Swapping residues in a nanobody against an SlmA-like domain

The target is a tetracyclin repressor SlmA-like C-terminal domain-containing protein from Pseudomonadota.

Target sequence: MLLEETRLPERLHQVLLGAEREAIEAMAGRLRLFPEVRRAALDCAAYFVIHTVEGLTHRFAAHPADQMVDRNDFVAELVTMLEAYLTRAEETKEPVP

Starting nanobody, numbered sequentially: QVQLQESGGGSVQAGGSLRLSCVASGSILIVFRMDWYRQAPGKQRELVAGITFLGATNYGDFVKGRFTISRDNAKNTVYLQMDSLKPEDTAVYYCAALVLTESGRFLSYWGHGTQVTVSS

Predicted structure:
């Protein structure tokens, strides 16, 4: 008989079978394809990418009169942040000869 | 090579309806967000509606419940249902998208626009 902690992933899977879960899994699968991506926990990275884009683009569009930058600049800053996050080494390595 | 193609524009009388479509095609992994903007002659381009990948929506204040945005993620397509149209809705309507390409780049694209004309 499997322990309760073994069943938690299945119960969470059932709860998360909506569009959010599918988007996170699809993104994580895609991130695996790019050697430039230096994040070890790809499901977590996908979660952050998707929700950062969701939240910031939704917030930007909700308050057009209060925007500090135009859309092009907003997108450029968002892209810069995401690419830096995904490609930054998670650890400092000793120099290689 | 991503392209956005709008369709569904045309001429209607005030009070009428139109449905715009925009298809994103090409080497796309994910379409994060799709928007409709419009621009009337002599005016600045303005957001009409937007929808995120997870379905959160934005509407310009002038919409006042007359338009509805939706998307089909399997087809990379966004729709704008436009009801109770007014002459001031006359404009070129542009689709915009923020995507992750198959080459791993985050890029923003614009469509070529579709004309909507509302006569009184």

Every structure and binding effect described here is predicted by computation, not measured in a laboratory.

The first mutant is R33→G + E102→D. R33 in CDR1 rests against target T57, while E102 in CDR3 only grazes target F34. It scores far below the starting nanobody, which remains the working design. No reliable binding arrangement emerges. Glycine removes the side chain that met the target and may loosen the loop, though the swaps cannot be judged separately.

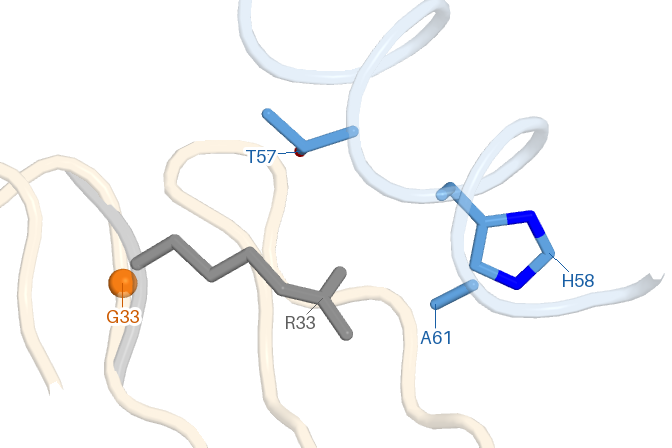
R33→G overlaid on the earlier pose near target T57, H58 and A61, with the old side chain gray, the new one orange and target residues blue. The close-ups each come from a single predicted structure, whose polar contacts are dashed; a bond that most other predictions lack is treated as absent in the text.

I30→F + V31→I alters CDR1, where I30 touches target M27 and V31 makes no lasting contact. This mutant is predicted to bind more tightly and becomes the working design. F30 reaches target I50 as well as M27, and binder L29 gains a backbone hydrogen bond to target R30. The larger ring plausibly covers this nonpolar patch better, while I31 still has no steady partner.

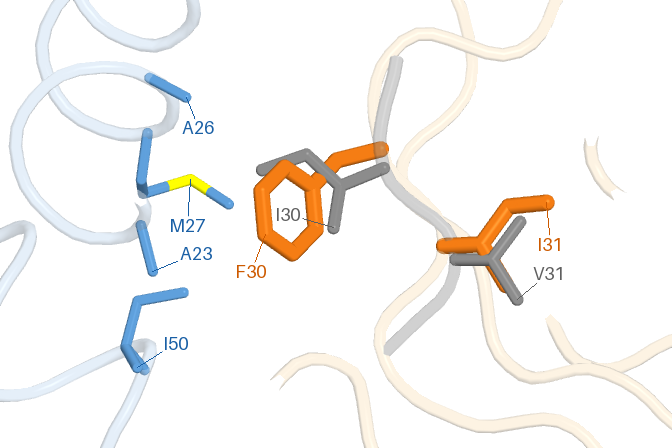
I30→F + V31→I beside target A23, A26, M27 and I50.

In CDR2, L54→K + A56→Y replaces a leucine that lies against target E54 and hydrogen-bonds to it through the backbone, and an alanine that touches target H58. The predicted effect is strongly negative, and the mutant cannot be placed with confidence. Lysine might seem a natural partner for glutamate, but the leucine's shape may matter more, or tyrosine may be too bulky.

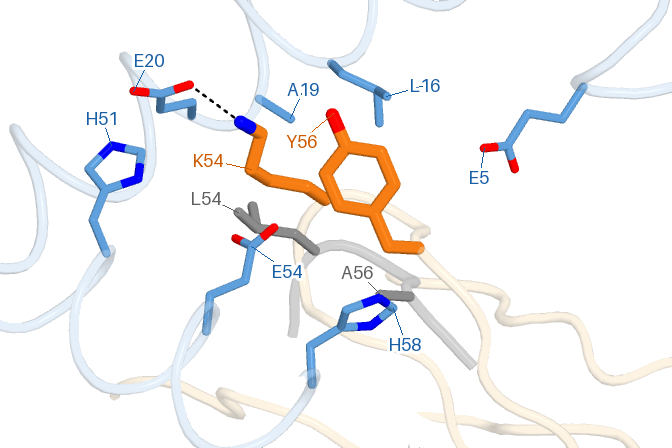
L54→K + A56→Y near target E20, H51, E54 and H58.

F30→D + L54→V changes the ring contacting target M27 and I50, along with the leucine beside target E54. The mutant scores far below the working design, with no dependable pose. Aspartate probably suits the nonpolar patch poorly, and the shorter, branched valine may fail to reproduce leucine's fit.

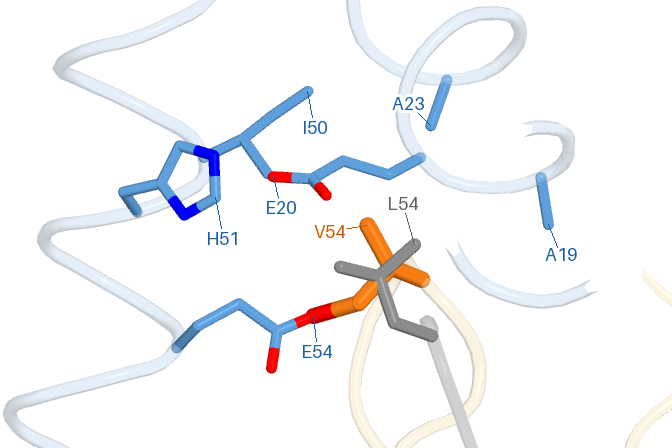
L54→V near target E20, I50, H51 and E54.

A96→E + G104→Y involves CDR3 residues that just brush target R71 and F34, respectively. Binding is predicted to be much weaker, and the arrangement of the complex is uncertain. Both swaps add considerable bulk, so crowding is a possible cause: a residue with little target contact does not necessarily have room to grow.

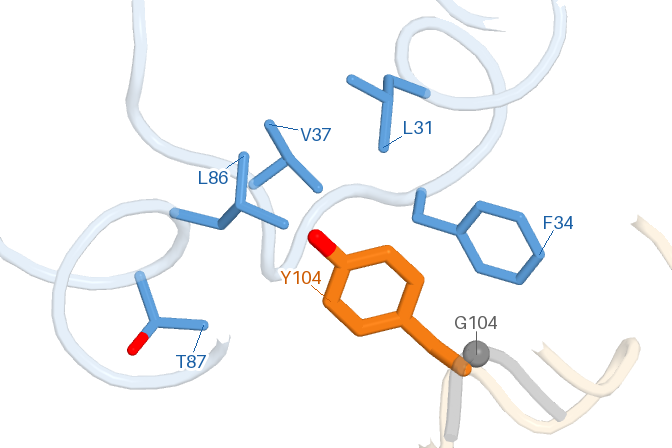
G104→Y near target L31, F34, V37 and L86.

In A56→L + F106→L, the alanine touches target H58, and the CDR3 phenylalanine nestles among target V49, V79, L82 and L86. The mutant scores about level with the working design and is not adopted. L56 still meets H58, but L106 retains only V79. New contacts elsewhere, binder F32 with target I50 and binder L98 with target V75, may offset the loss.

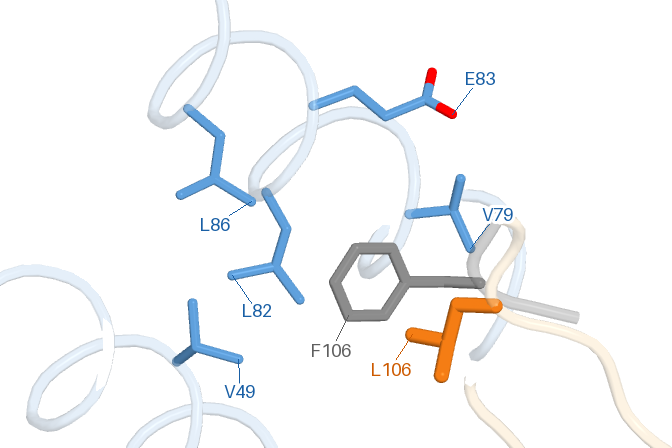
F106→L among target V49, V79, L82 and L86.

Next comes N58→R + G104→M. N58 in CDR2 hydrogen-bonds to the backbone of target H58 and leans on target H58 and A61, while G104 skims target F34. The predicted effect is large and negative, leaving no trustworthy pose. Arginine may be too long to keep the hydrogen bond, and methionine may crowd position 104.

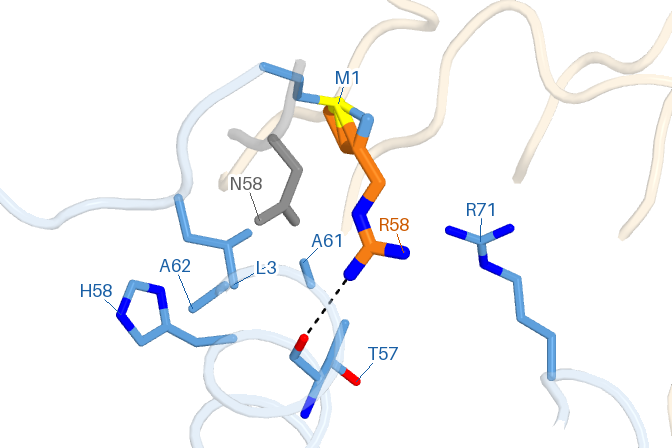
N58→R near target H58, A61, A62 and R71.

S103→T + F106→I swaps a CDR3 serine that hardly reaches target F34 and the ring in the hydrophobic patch around target V79. Predicted binding is essentially unchanged, so the working design stays. T103 remains peripheral and I106 keeps only V79. The contacts do not explain why this loss costs so little, but the position appears to tolerate aliphatic side chains.

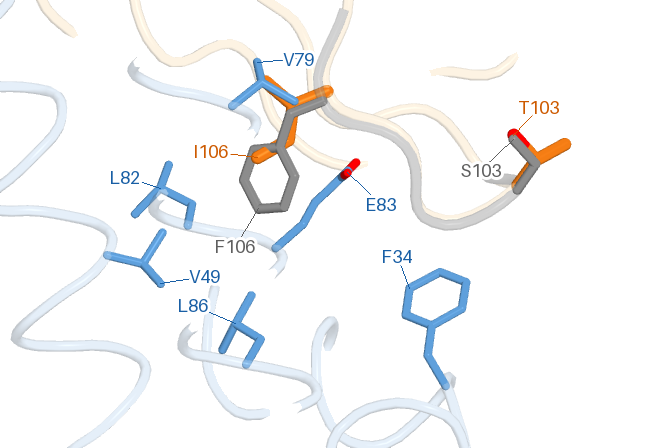
S103→T + F106→I with target F34, V49, V79, L82 and L86.

T52→A + T101→N replaces a CDR2 threonine that touches and hydrogen-bonds to target E54, and a CDR3 threonine at the fringe of target F34. This mutant is predicted to bind more weakly. A52 still touches E54 but has no hydroxyl to offer its carboxylate, the likeliest cost. N101 stays marginal, and an added hydrogen bond from binder N58 to target H58 is evidently not enough to compensate.

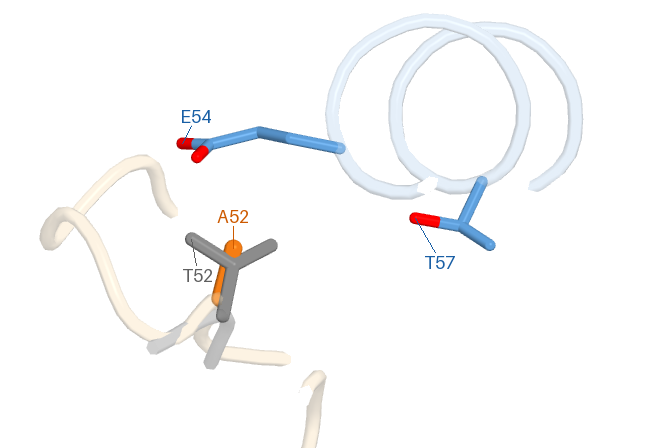
T52→A beside target E54 and T57.

L100→F + S108→G alters CDR3, where L100 contacts target M27 and S108 hydrogen-bonds to target R71. It scores above the working design and takes its place. F100 spreads across target M27, L31 and F34, while G108 only brushes target V75. Binder S108 and Y37 no longer hydrogen-bond to R71, but framework W110 gains a hydrogen bond to target N72, and binder F32 meets target I50. Broader hydrophobic contact may outweigh the lost bonds.

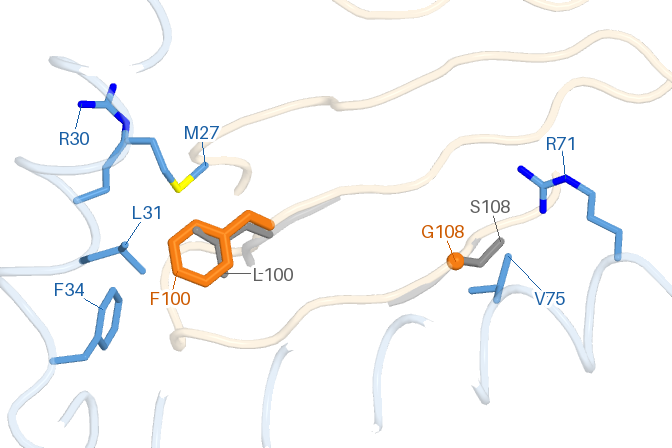
L100→F + S108→G with target M27, L31, F34, R71 and V75.

T52→M + L54→S changes residues that both touch and hydrogen-bond to target E54, with L54 also reaching target E20. Predicted binding weakens sharply. The nanobody adopts a different pose, in which M52 lies against target E83 and S54 hydrogen-bonds to it. This shift suggests that the original residues help anchor CDR2 at E54.

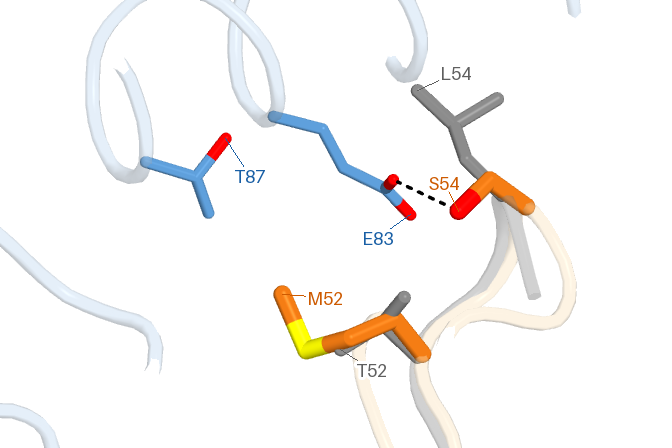
T52→M + L54→S near target E83 and T87, with the old binder overlaid on the new pose.

In F32→L + G104→A, the CDR1 ring contacts target M27, V49, I50 and V53, and the glycine only grazes target F34. The predicted effect is positive, and this mutant becomes the working design. L32 keeps only V53, A104 settles against F34, and binder F30 gains target A26, while binder L29 and F100 lose F34. Alanine may fill a small gap and leucine may ease crowding, though neither swap is isolated.

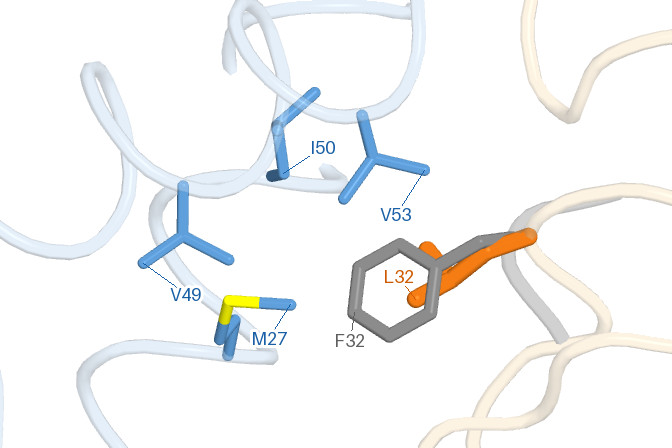
F32→L beside target M27, V49, I50 and V53.

L32→R + F100→L replaces the leucine on target V53 and the ring now lying across target M27, R30 and L31. The mutant scores far below the working design and finds no convincing placement. Arginine would bring a charge into a largely nonpolar site, probably compounding the loss of the ring.

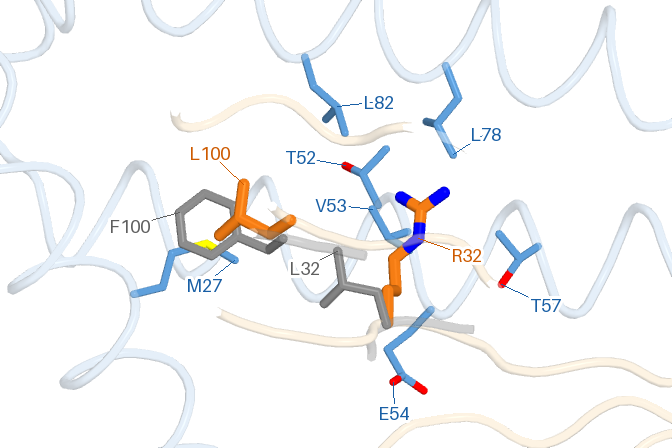
L32→R + F100→L overlaid on the earlier pose near target M27, V53, L78 and L82.

With A104→N + R105→K, the affected CDR3 residues are the alanine against target F34 and an arginine forming a salt bridge with target E83. Weaker binding is predicted. N104 keeps F34 and adds a hydrogen bond to target E36, but K105 scarcely reaches E83, and binder F100 loses target R30. Lysine preserves the charge, yet may lack the reach and geometry of arginine's guanidinium group.

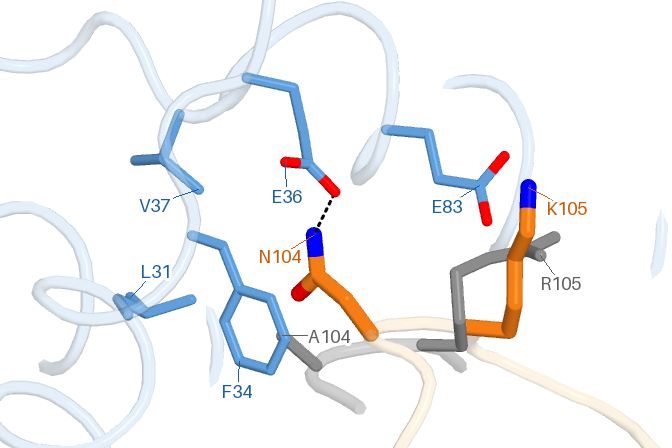
A104→N + R105→K with target F34, E36 and E83.

F30→W + F106→Y changes both rings. F30 now touches target A23, A26 and M27, while F106 contacts target M27, V49, V79, L82 and L86 and makes a backbone hydrogen bond to target E83. The mutant scores below the working design. W30 loses A23, and Y106 loses M27 and the hydrogen bond. Tryptophan may be oversized, or tyrosine's hydroxyl may sit poorly among hydrophobic neighbors.

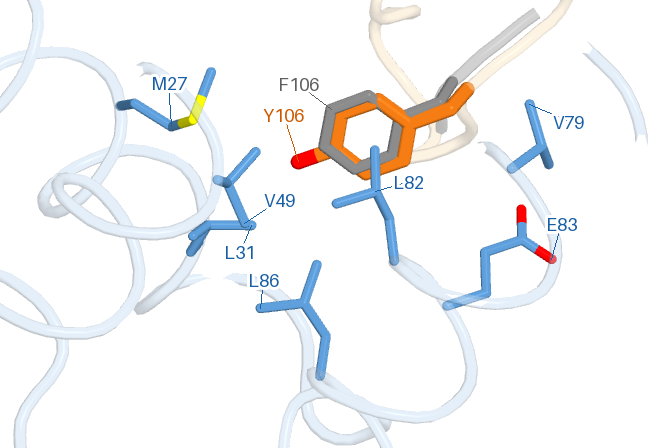
F106→Y among target M27, V49, V79, L82, E83 and L86.

T52→M + F100→L replaces the threonine hydrogen-bonded to target E54 and the ring over target M27, R30 and L31. The predicted effect is negative. M52 touches target E54 and H58 without that bond, L100 only skims L31, and binder T57 and N58 lose their backbone-mediated hydrogen bonds to H58. Binder L29, F30 and F53 gain contacts, but these apparently cannot make up for the disrupted polar network and the missing ring.

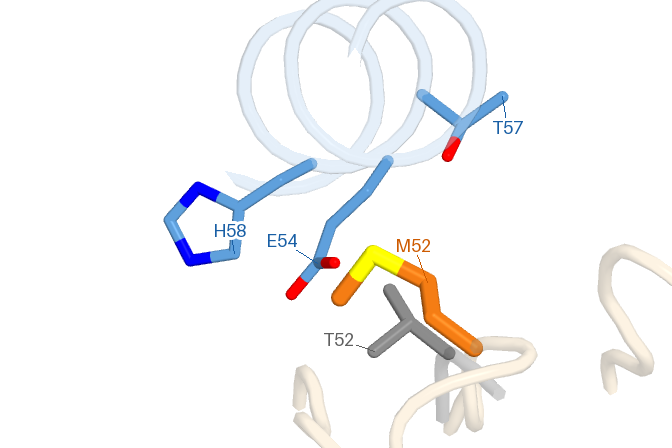
T52→M beside target E54, T57 and H58.

In F53→H + F106→R, binder F53 in CDR2 touches target A23 and hydrogen-bonds through its backbone to target E54, while F106 occupies the hydrophobic patch beside target E83. The mutant is predicted to bind far more weakly, with no credible pose. Both swaps increase polarity, and burying arginine among valines and leucines is probably especially costly.

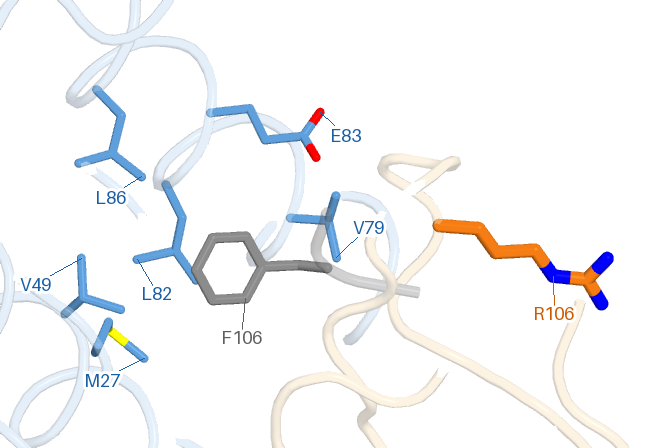
F106→R overlaid on the earlier pose among target V49, V79, L82, E83 and L86.

The best design overall carries I30→F + V31→I + F32→L + L100→F + G104→A + S108→G. It scores far above the starting nanobody, and its interface is predicted with confidence.

Final sequence: QVQLQESGGGSVQAGGSLRLSCVASGSILFILRMDWYRQAPGKQRELVAGITFLGATNYGDFVKGRFTISRDNAKNTVYLQMDSLKPEDTAVYYCAALVFTESARFLGYWGHGTQVTVSS

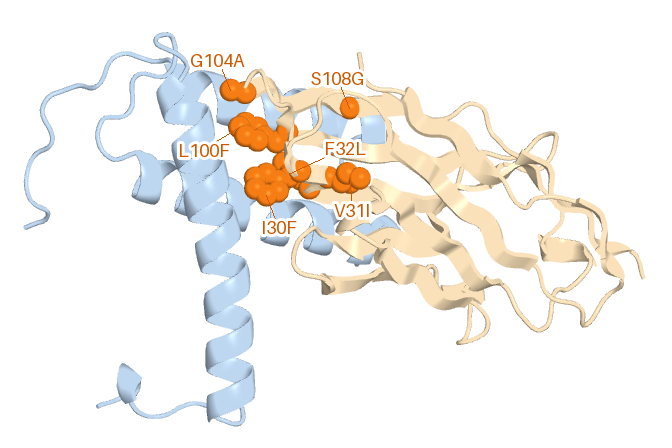
The final complex, with the target pale blue, the binder pale orange and side chains that differ from the start as orange spheres.

The predictions favor well-fitted hydrophobic side chains over the target's nonpolar, mostly helical surface: binder F30 and F100 around target M27, binder L32 on target V53, and binder F106 among target V49, V79, L82 and L86. Leucine or isoleucine also appears tolerable at 106, and alanine suits binder position 104 beside target F34.

The predictions also favor keeping the polar anchors. Binder T52 supplies a hydroxyl to target E54, supported by the backbones of binder F53 and L54, while binder T57 and N58 hold target H58. Binder R105 pairs with target E83 and binder D35 with target R71, where framework Y37 and W110 also rest.

Because the swaps came in pairs, individual effects remain inferences. Even so, the predictions argue against charges at binder positions 30, 32 and 106, bulky residues at 104, and replacing T52, L54 or R105.